User: The target is a bacterial gamma-butyrobetaine hydroxylase-like N-terminal domain-containing protein: MTMSNNLFIKEFETMNDFILVSFSDETESIIPLEILRKKCPCADCSGEVDALGNLYKGPTKKLNDSSFQINGIQPVGYYGLRPFWKDGHSTGIFTIELLKELSE

The starting design is a 91-residue minibinder: GLSEAELERIAREFRREIDRLMRRVRRLLRSGEMSEAKEREVRQAFVNIFDEIMKAFAGYMKSEAFQRLIRHFARNFFRFKREMAEYKANQ

Predicted complex (target, then binder):
Amino acid sequence: MTMSNNLFIKEFETMNDFILVSFSDETESIIPLEILRKKCPCADCSGEVDALGNLYKGPTKKLNDSSFQINGIQPVGYYGLRPFWKDGHSTGIFTIELLKELSE
Amino acid sequence: GLSEAELERIAREFRREIDRLMRRVRRLLRSGEMSEAKEREVRQAFVNIFDEIMKAFAGYMKSEAFQRLIRHFARNFFRFKREMAEYKANQ
């Protein structure tokens, strides 16, 4: 899958219990941190689809207050953000498409 | 509950508040009076407006009025950050 050459993440900032993201197409996303964490796309959080199309999602660790608090956010290339949560979780990469989907 | 017209009226007042804040920012930058203390006050004003918007639109975050308002907020907040970075680079 080829990403658009002109679409990239310009800036991002946490504000209270939200993340704000600015994109190169002059649009913005505003996402509650709770939603960001609950919709984390990594295999541990979202599960995997097997070769027959069945979704398998193993046992999920219980989330606590620290699961929704941010230690930091790392840009991944020009196309994604990788949050580092206070509970130690850091395996999800949120693409531009997903960040736009999750926005208020 | 609030009607679409009431939501638009509320959103318009917040947009005016955001625009007033950015006019103050631009004035402080042009005059060279943007100190670190003033910058922090402006940032806090943005945070306060954000909190007020979230309270006023609790339960209405899918409305078009909210969607347009919060994007206007985010656009201006990031403009403030960019203009501050440019200002500091020229000090």

How does it sit on the target?

Advisor: Its second and third helices lie against the target's strands. Binder residues Phe50, Met54, Ile70 and Phe73 cover a hydrophobic patch formed by target Met15, Phe18, Leu20 and Ile30, with binder Phe77 and Phe78 alongside. Around them, basic side chains pair with the target's Glu13 and Glu28. All structures and outcomes here are computed predictions, with no binding measured.

User: What does Phe50Asn + Phe77Val do to the binder?

Advisor: Predicted affinity is far lower. Originally, Phe50 on helix 2 spans the hydrophobic patch, and Phe77 on helix 3 rests on target Glu13 and Met15. The new design cannot be placed reliably, so its contacts are unknown, but losing both rings probably removes too much nonpolar surface.

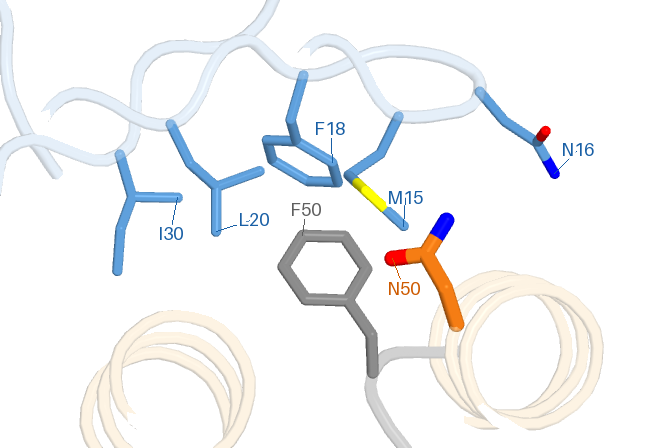
Phe50Asn is shown with the old side chain gray, the new one orange, and target Met15, Asn16, Phe18, Leu20 and Ile30 blue. Throughout, dashed lines are the polar contacts of just the one model drawn; the description keeps to bonds found in a majority of the models.

User: And Gln67Arg + Ala74Phe, on helix 3?

Advisor: This scores level with the start. Arg67 keeps the hydrogen bond to target Glu104's backbone, and Phe74 adds contact with target Leu20 and Val21. However, binder Phe78 leaves target Leu20 and Ser22, so gains and losses may cancel.

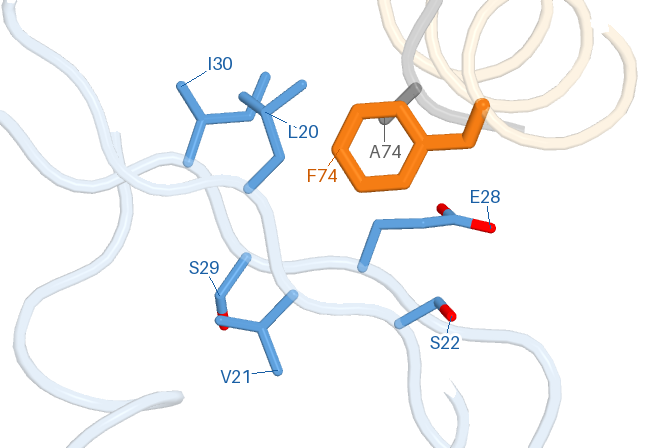
Ala74Phe is shown with target Leu20, Val21, Glu28 and Ile30.

User: What about Val47Arg + Gln67Arg?

Advisor: Predicted affinity hardly changes. Val47 on helix 2 touches target Met15, whereas arginine only grazes Asn16, and position 67 loses its hydrogen bond. Neither original contact seems essential.

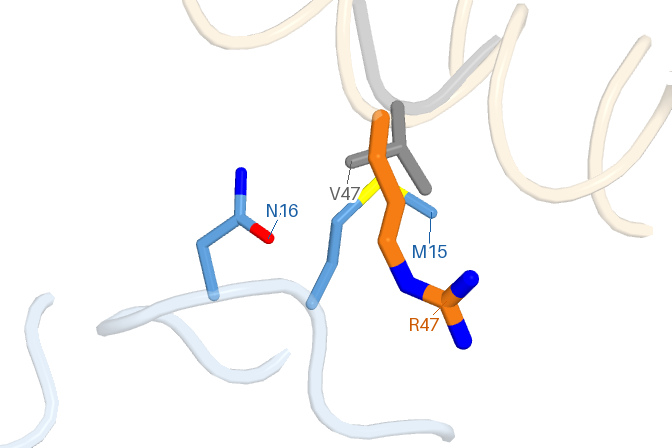
Val47Arg appears beside target Met15 and Asn16.

User: How does Ile70Val + Phe73Met fare?

Advisor: The calculation has no clear preference. On helix 3, the smaller Val70 still reaches target Ile30, while Met73 keeps target Met15 but loses Leu20. Both sites appear to tolerate other nonpolar side chains.

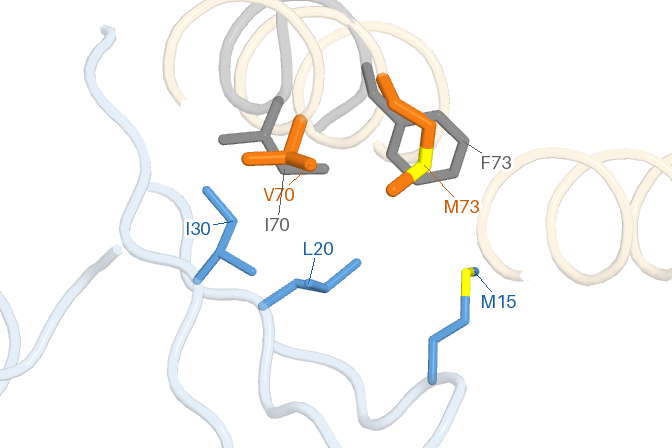
Ile70Val and Phe73Met are drawn with target Met15, Leu20 and Ile30.

User: And Arg71Phe + Phe77Arg?

Advisor: That is expected to hurt, leaving the start as the running best. Phe71 settles against target Glu28 and Ile30, which arginine only brushes. Arg77 keeps the old ring's partners and adds a salt bridge to target Glu13, but binder Arg43 loses its own bridge there. The new charge may merely replace an existing pairing while covering target Met15 less well.

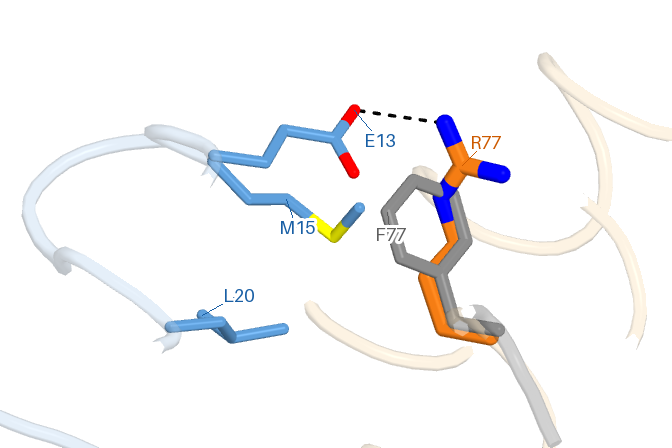
Phe77Arg is shown with target Glu13, Met15 and Leu20.

User: What happens with Val25Ala + Met61Arg?

Advisor: Predicted affinity is higher, and this becomes the running best. Position 25 on helix 1 has no lasting target contact with either side chain. In the loop, Met61 rests on target Glu104, while Arg61 only skims it and Phe18. A positive charge could suit that acidic neighbor, but the contacts do not explain the gain.

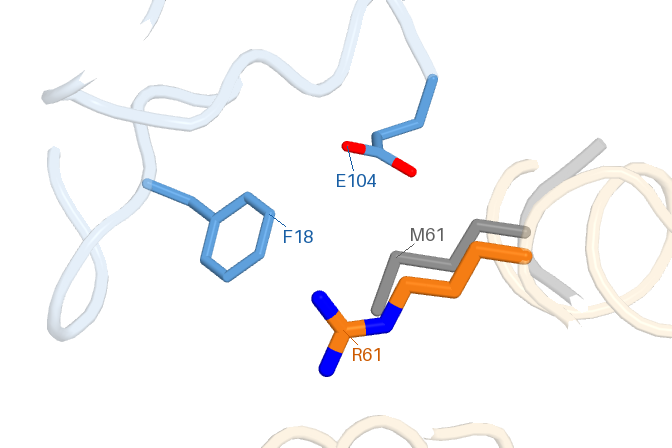
Met61Arg appears with target Phe18 and Glu104.

User: On that background, what does Arg75Lys + Phe78Arg do?

Advisor: It scores below the running best. Lys75 loses arginine's salt bridge to target Glu28. Phe78 lies across target Glu11, Phe12, Leu20, Val21 and Ser22, whereas Arg78 touches Glu11, hydrogen-bonds to Ser22 and sits near the like charge of Lys10. Either helix 3 substitution could be responsible.

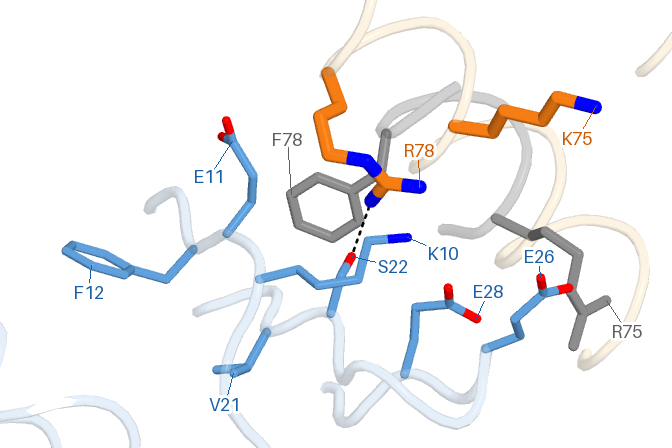
Arg75Lys and Phe78Arg are shown with target Lys10, Glu11, Ser22 and Glu28.

User: And Val47Arg + Phe78Arg?

Advisor: The pair is predicted to impair binding. Arg47 keeps contact with target Met15 and adds a backbone hydrogen bond with Asn16. Arg78 forms salt bridges with target Glu11 and Glu13 but gives up Phe12, Leu20, Val21 and Ser22. Charge pairing apparently fails to replace the ring's packing.

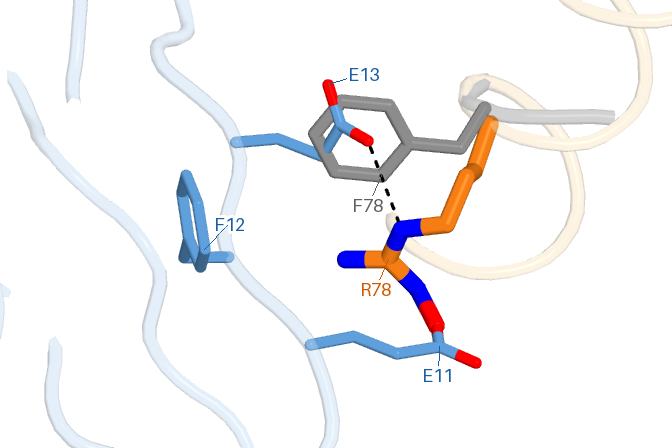
Phe78Arg is drawn with target Glu11, Phe12 and Glu13, the old binder overlaid on the new pose.

User: What about Met54Ile + Phe78Arg?

Advisor: Predicted affinity is lower. Ile54 on helix 2 keeps target Phe18 and adds Ile30. Arg78 pairs with target Glu11 but lies near Lys10, and binder Arg75 loses its salt bridge. Arg78 is common to these three setbacks, which implicates it, though no design isolates it.

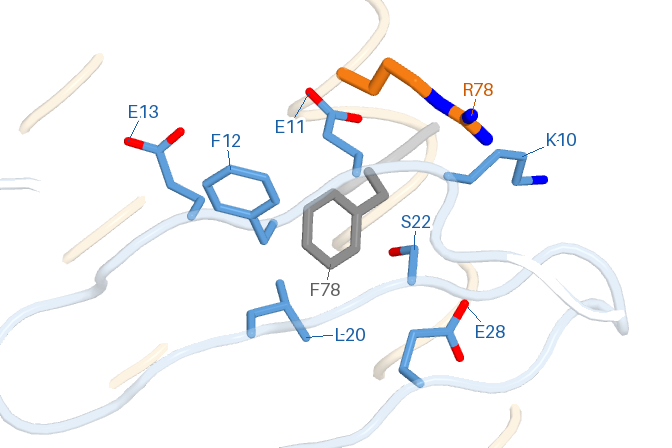
Phe78Arg is shown with target Lys10, Glu11, Phe12 and Leu20.

User: How does Phe50Met + Gln67Arg compare?

Advisor: It scores about the same as the running best and is not kept. Met50 holds target Met15 and Ile30 but loses Phe18 and Leu20, while position 67 gives up a marginal touch on target Glu104. Binder Met54 and Phe66 now reach Ile30, perhaps helping the flexible methionine keep the patch covered.

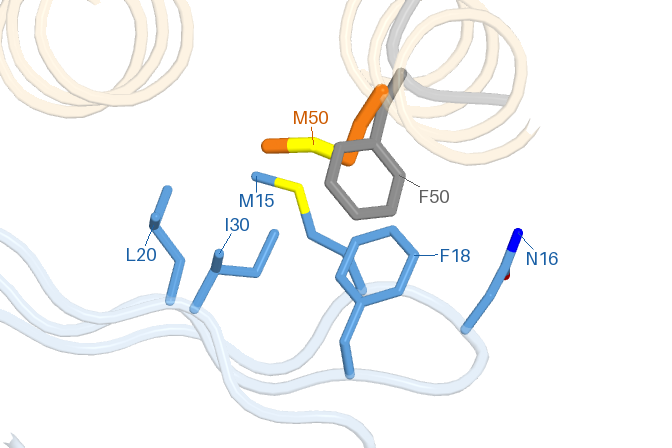
Phe50Met appears with target Met15, Phe18, Leu20 and Ile30.

User: And Phe77Leu + Lys81Arg?

Advisor: This design is strongly disfavored by the calculation. On helix 3, Arg81 preserves lysine's salt bridges to target Glu11 and Glu13. Leu77 keeps target Met15 but no longer reaches Glu13, and binder Arg43 loses its bridge. The missing ring is a plausible cause, though these modest changes hardly explain so large a drop.

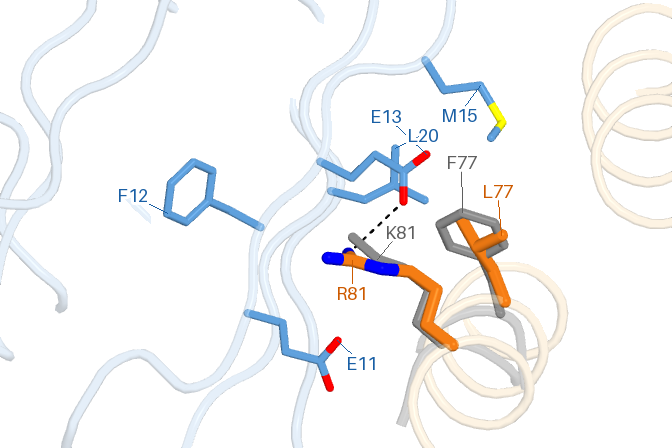
Phe77Leu and Lys81Arg are drawn with target Glu11, Glu13 and Met15.

User: What does Phe50Tyr + Arg71Glu do?

Advisor: It is expected to hurt a great deal. Tyr50 retains target Phe18 and Ile30 but loses Met15 and Leu20, perhaps because a hydroxyl is costly to bury there. Glu71 loses arginine's hydrogen bonds to target Ser103 and the Glu104 backbone, and brings a negative charge toward Glu28. Both could contribute.

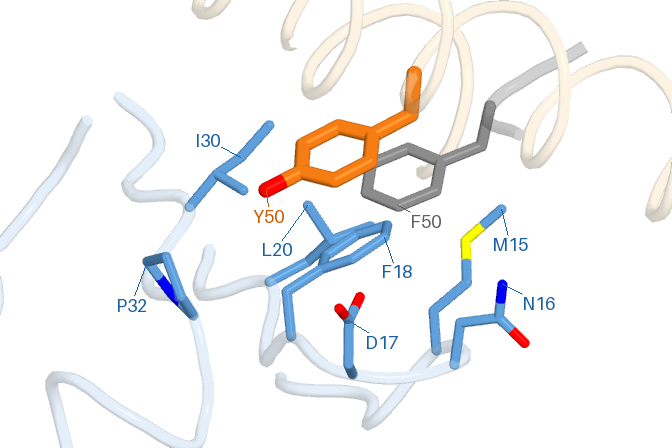
Phe50Tyr is shown with target Met15, Phe18, Leu20 and Ile30.

User: And Arg43Ile + Ala45Asp, on helix 2?

Advisor: These are predicted to improve binding, and both join the running best. Ile43 gives up the salt bridge to target Glu13, so that bridge appears dispensable. Neither new side chain engages the target consistently. Binder Phe78 regains contact with Glu13, but the source of the gain is unclear.

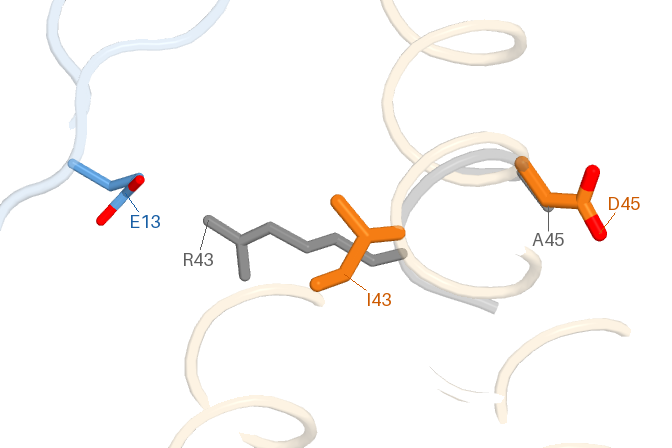
Arg43Ile and Ala45Asp appear with target Glu13.

User: What about Phe78Tyr + Arg82Met?

Advisor: It scores far below the running best. Tyr78 hydrogen-bonds to the target backbone at Glu13 and Leu20, yet stops packing against Phe12, Leu20 and Val21. Met82 on helix 3 removes a positive charge near target Lys10, but also a salt bridge to Glu11. The new hydrogen bonds apparently cannot repay these losses.

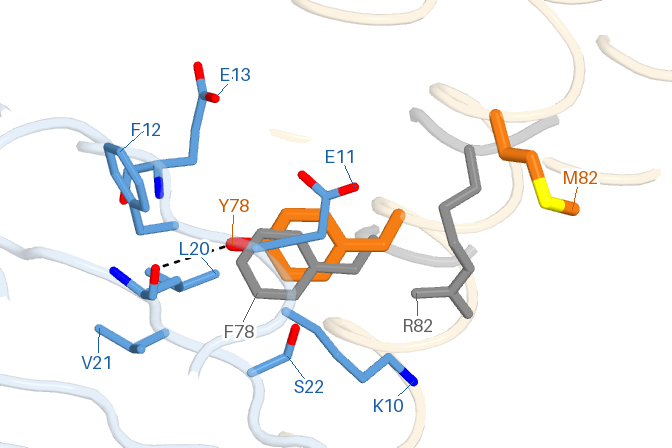
Phe78Tyr and Arg82Met are shown with target Lys10, Glu11, Glu13 and Leu20.

User: And Arg71Tyr + Phe78Tyr?

Advisor: Predicted affinity is much lower. Tyr71 keeps the hydrogen bond to target Ser103 and touches Ile30, but loses Glu104. Tyr78 again bonds to the target backbone while losing Phe12 and Val21, and binder Phe50 slips off target Leu20 and Ile30. Both tyrosine results suggest that position 78 accommodates a hydroxyl poorly.

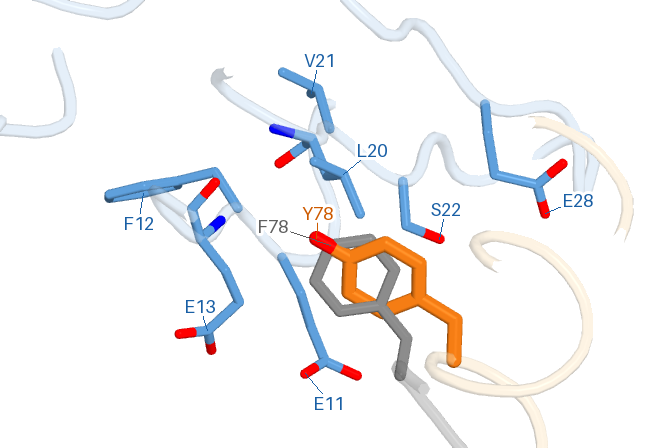
Phe78Tyr is drawn with target Phe12, Glu13, Leu20 and Val21.

User: How does Glu52Lys + Ala74Ile fare?

Advisor: It is favored by the calculation and becomes the running best. Ala74 touches target Glu28 and Ile30; the larger Ile74 touches Glu28 and Leu20, while binder Met54 picks up Ile30. Binder Arg61 pairs with target Glu104, and Arg71 trades its hydrogen bonds for a salt bridge to target Glu28. Position 52 on helix 2 makes no persistent contact either way, though lysine may suit this acidic target at a distance. Neither substitution can take sole credit.

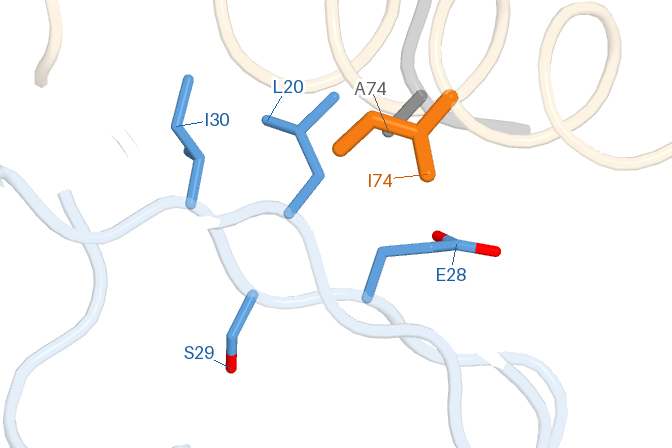
Ala74Ile appears with target Leu20, Glu28 and Ile30.

User: Which design is best overall?

Advisor: The one carrying Val25Ala + Arg43Ile + Ala45Asp + Glu52Lys + Met61Arg + Ala74Ile. It scores far above the start, and its interface is predicted with confidence.

Its sequence is: GLSEAELERIAREFRREIDRLMRRARRLLRSGEMSEAKEREVIQDFVNIFDKIMKAFAGYRKSEAFQRLIRHFIRNFFRFKREMAEYKANQ

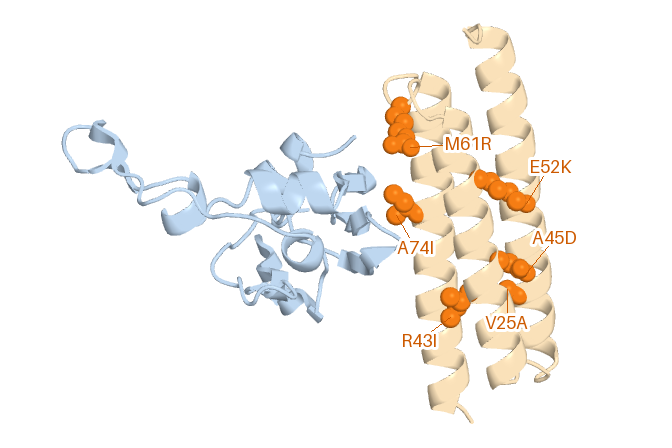
The final complex shows the target in pale blue and the binder in pale orange, with substituted side chains as orange spheres.

User: What does this target want from a binder?

Advisor: The predictions favor a nonpolar center with a basic rim, although paired substitutions make each position's preference an inference. Binder Phe50 covers target Met15, Phe18, Leu20 and Ile30, with methionine tolerated in its place. Binder positions 77 and 78 do best as phenylalanine. Positions 54, 70, 73 and 74 supply further hydrophobic contact, with Val70 and Met73 acceptable and Ile74 part of a favored pair.

At the rim, binder Arg61 pairs with target Glu104, Arg71 and Arg75 with Glu28, Lys81 with Glu13, and Arg82 with Glu11. Binder positions 47 and 67 look permissive, and 43 need not be charged.

The calculation disfavors designs with asparagine or tyrosine at 50, valine, leucine or arginine at 77, and arginine or tyrosine at 78, as well as those replacing Arg71, Arg75, Lys81 or Arg82. Above all, it argues against trading the central rings' packing for extra salt bridges or hydrogen bonds.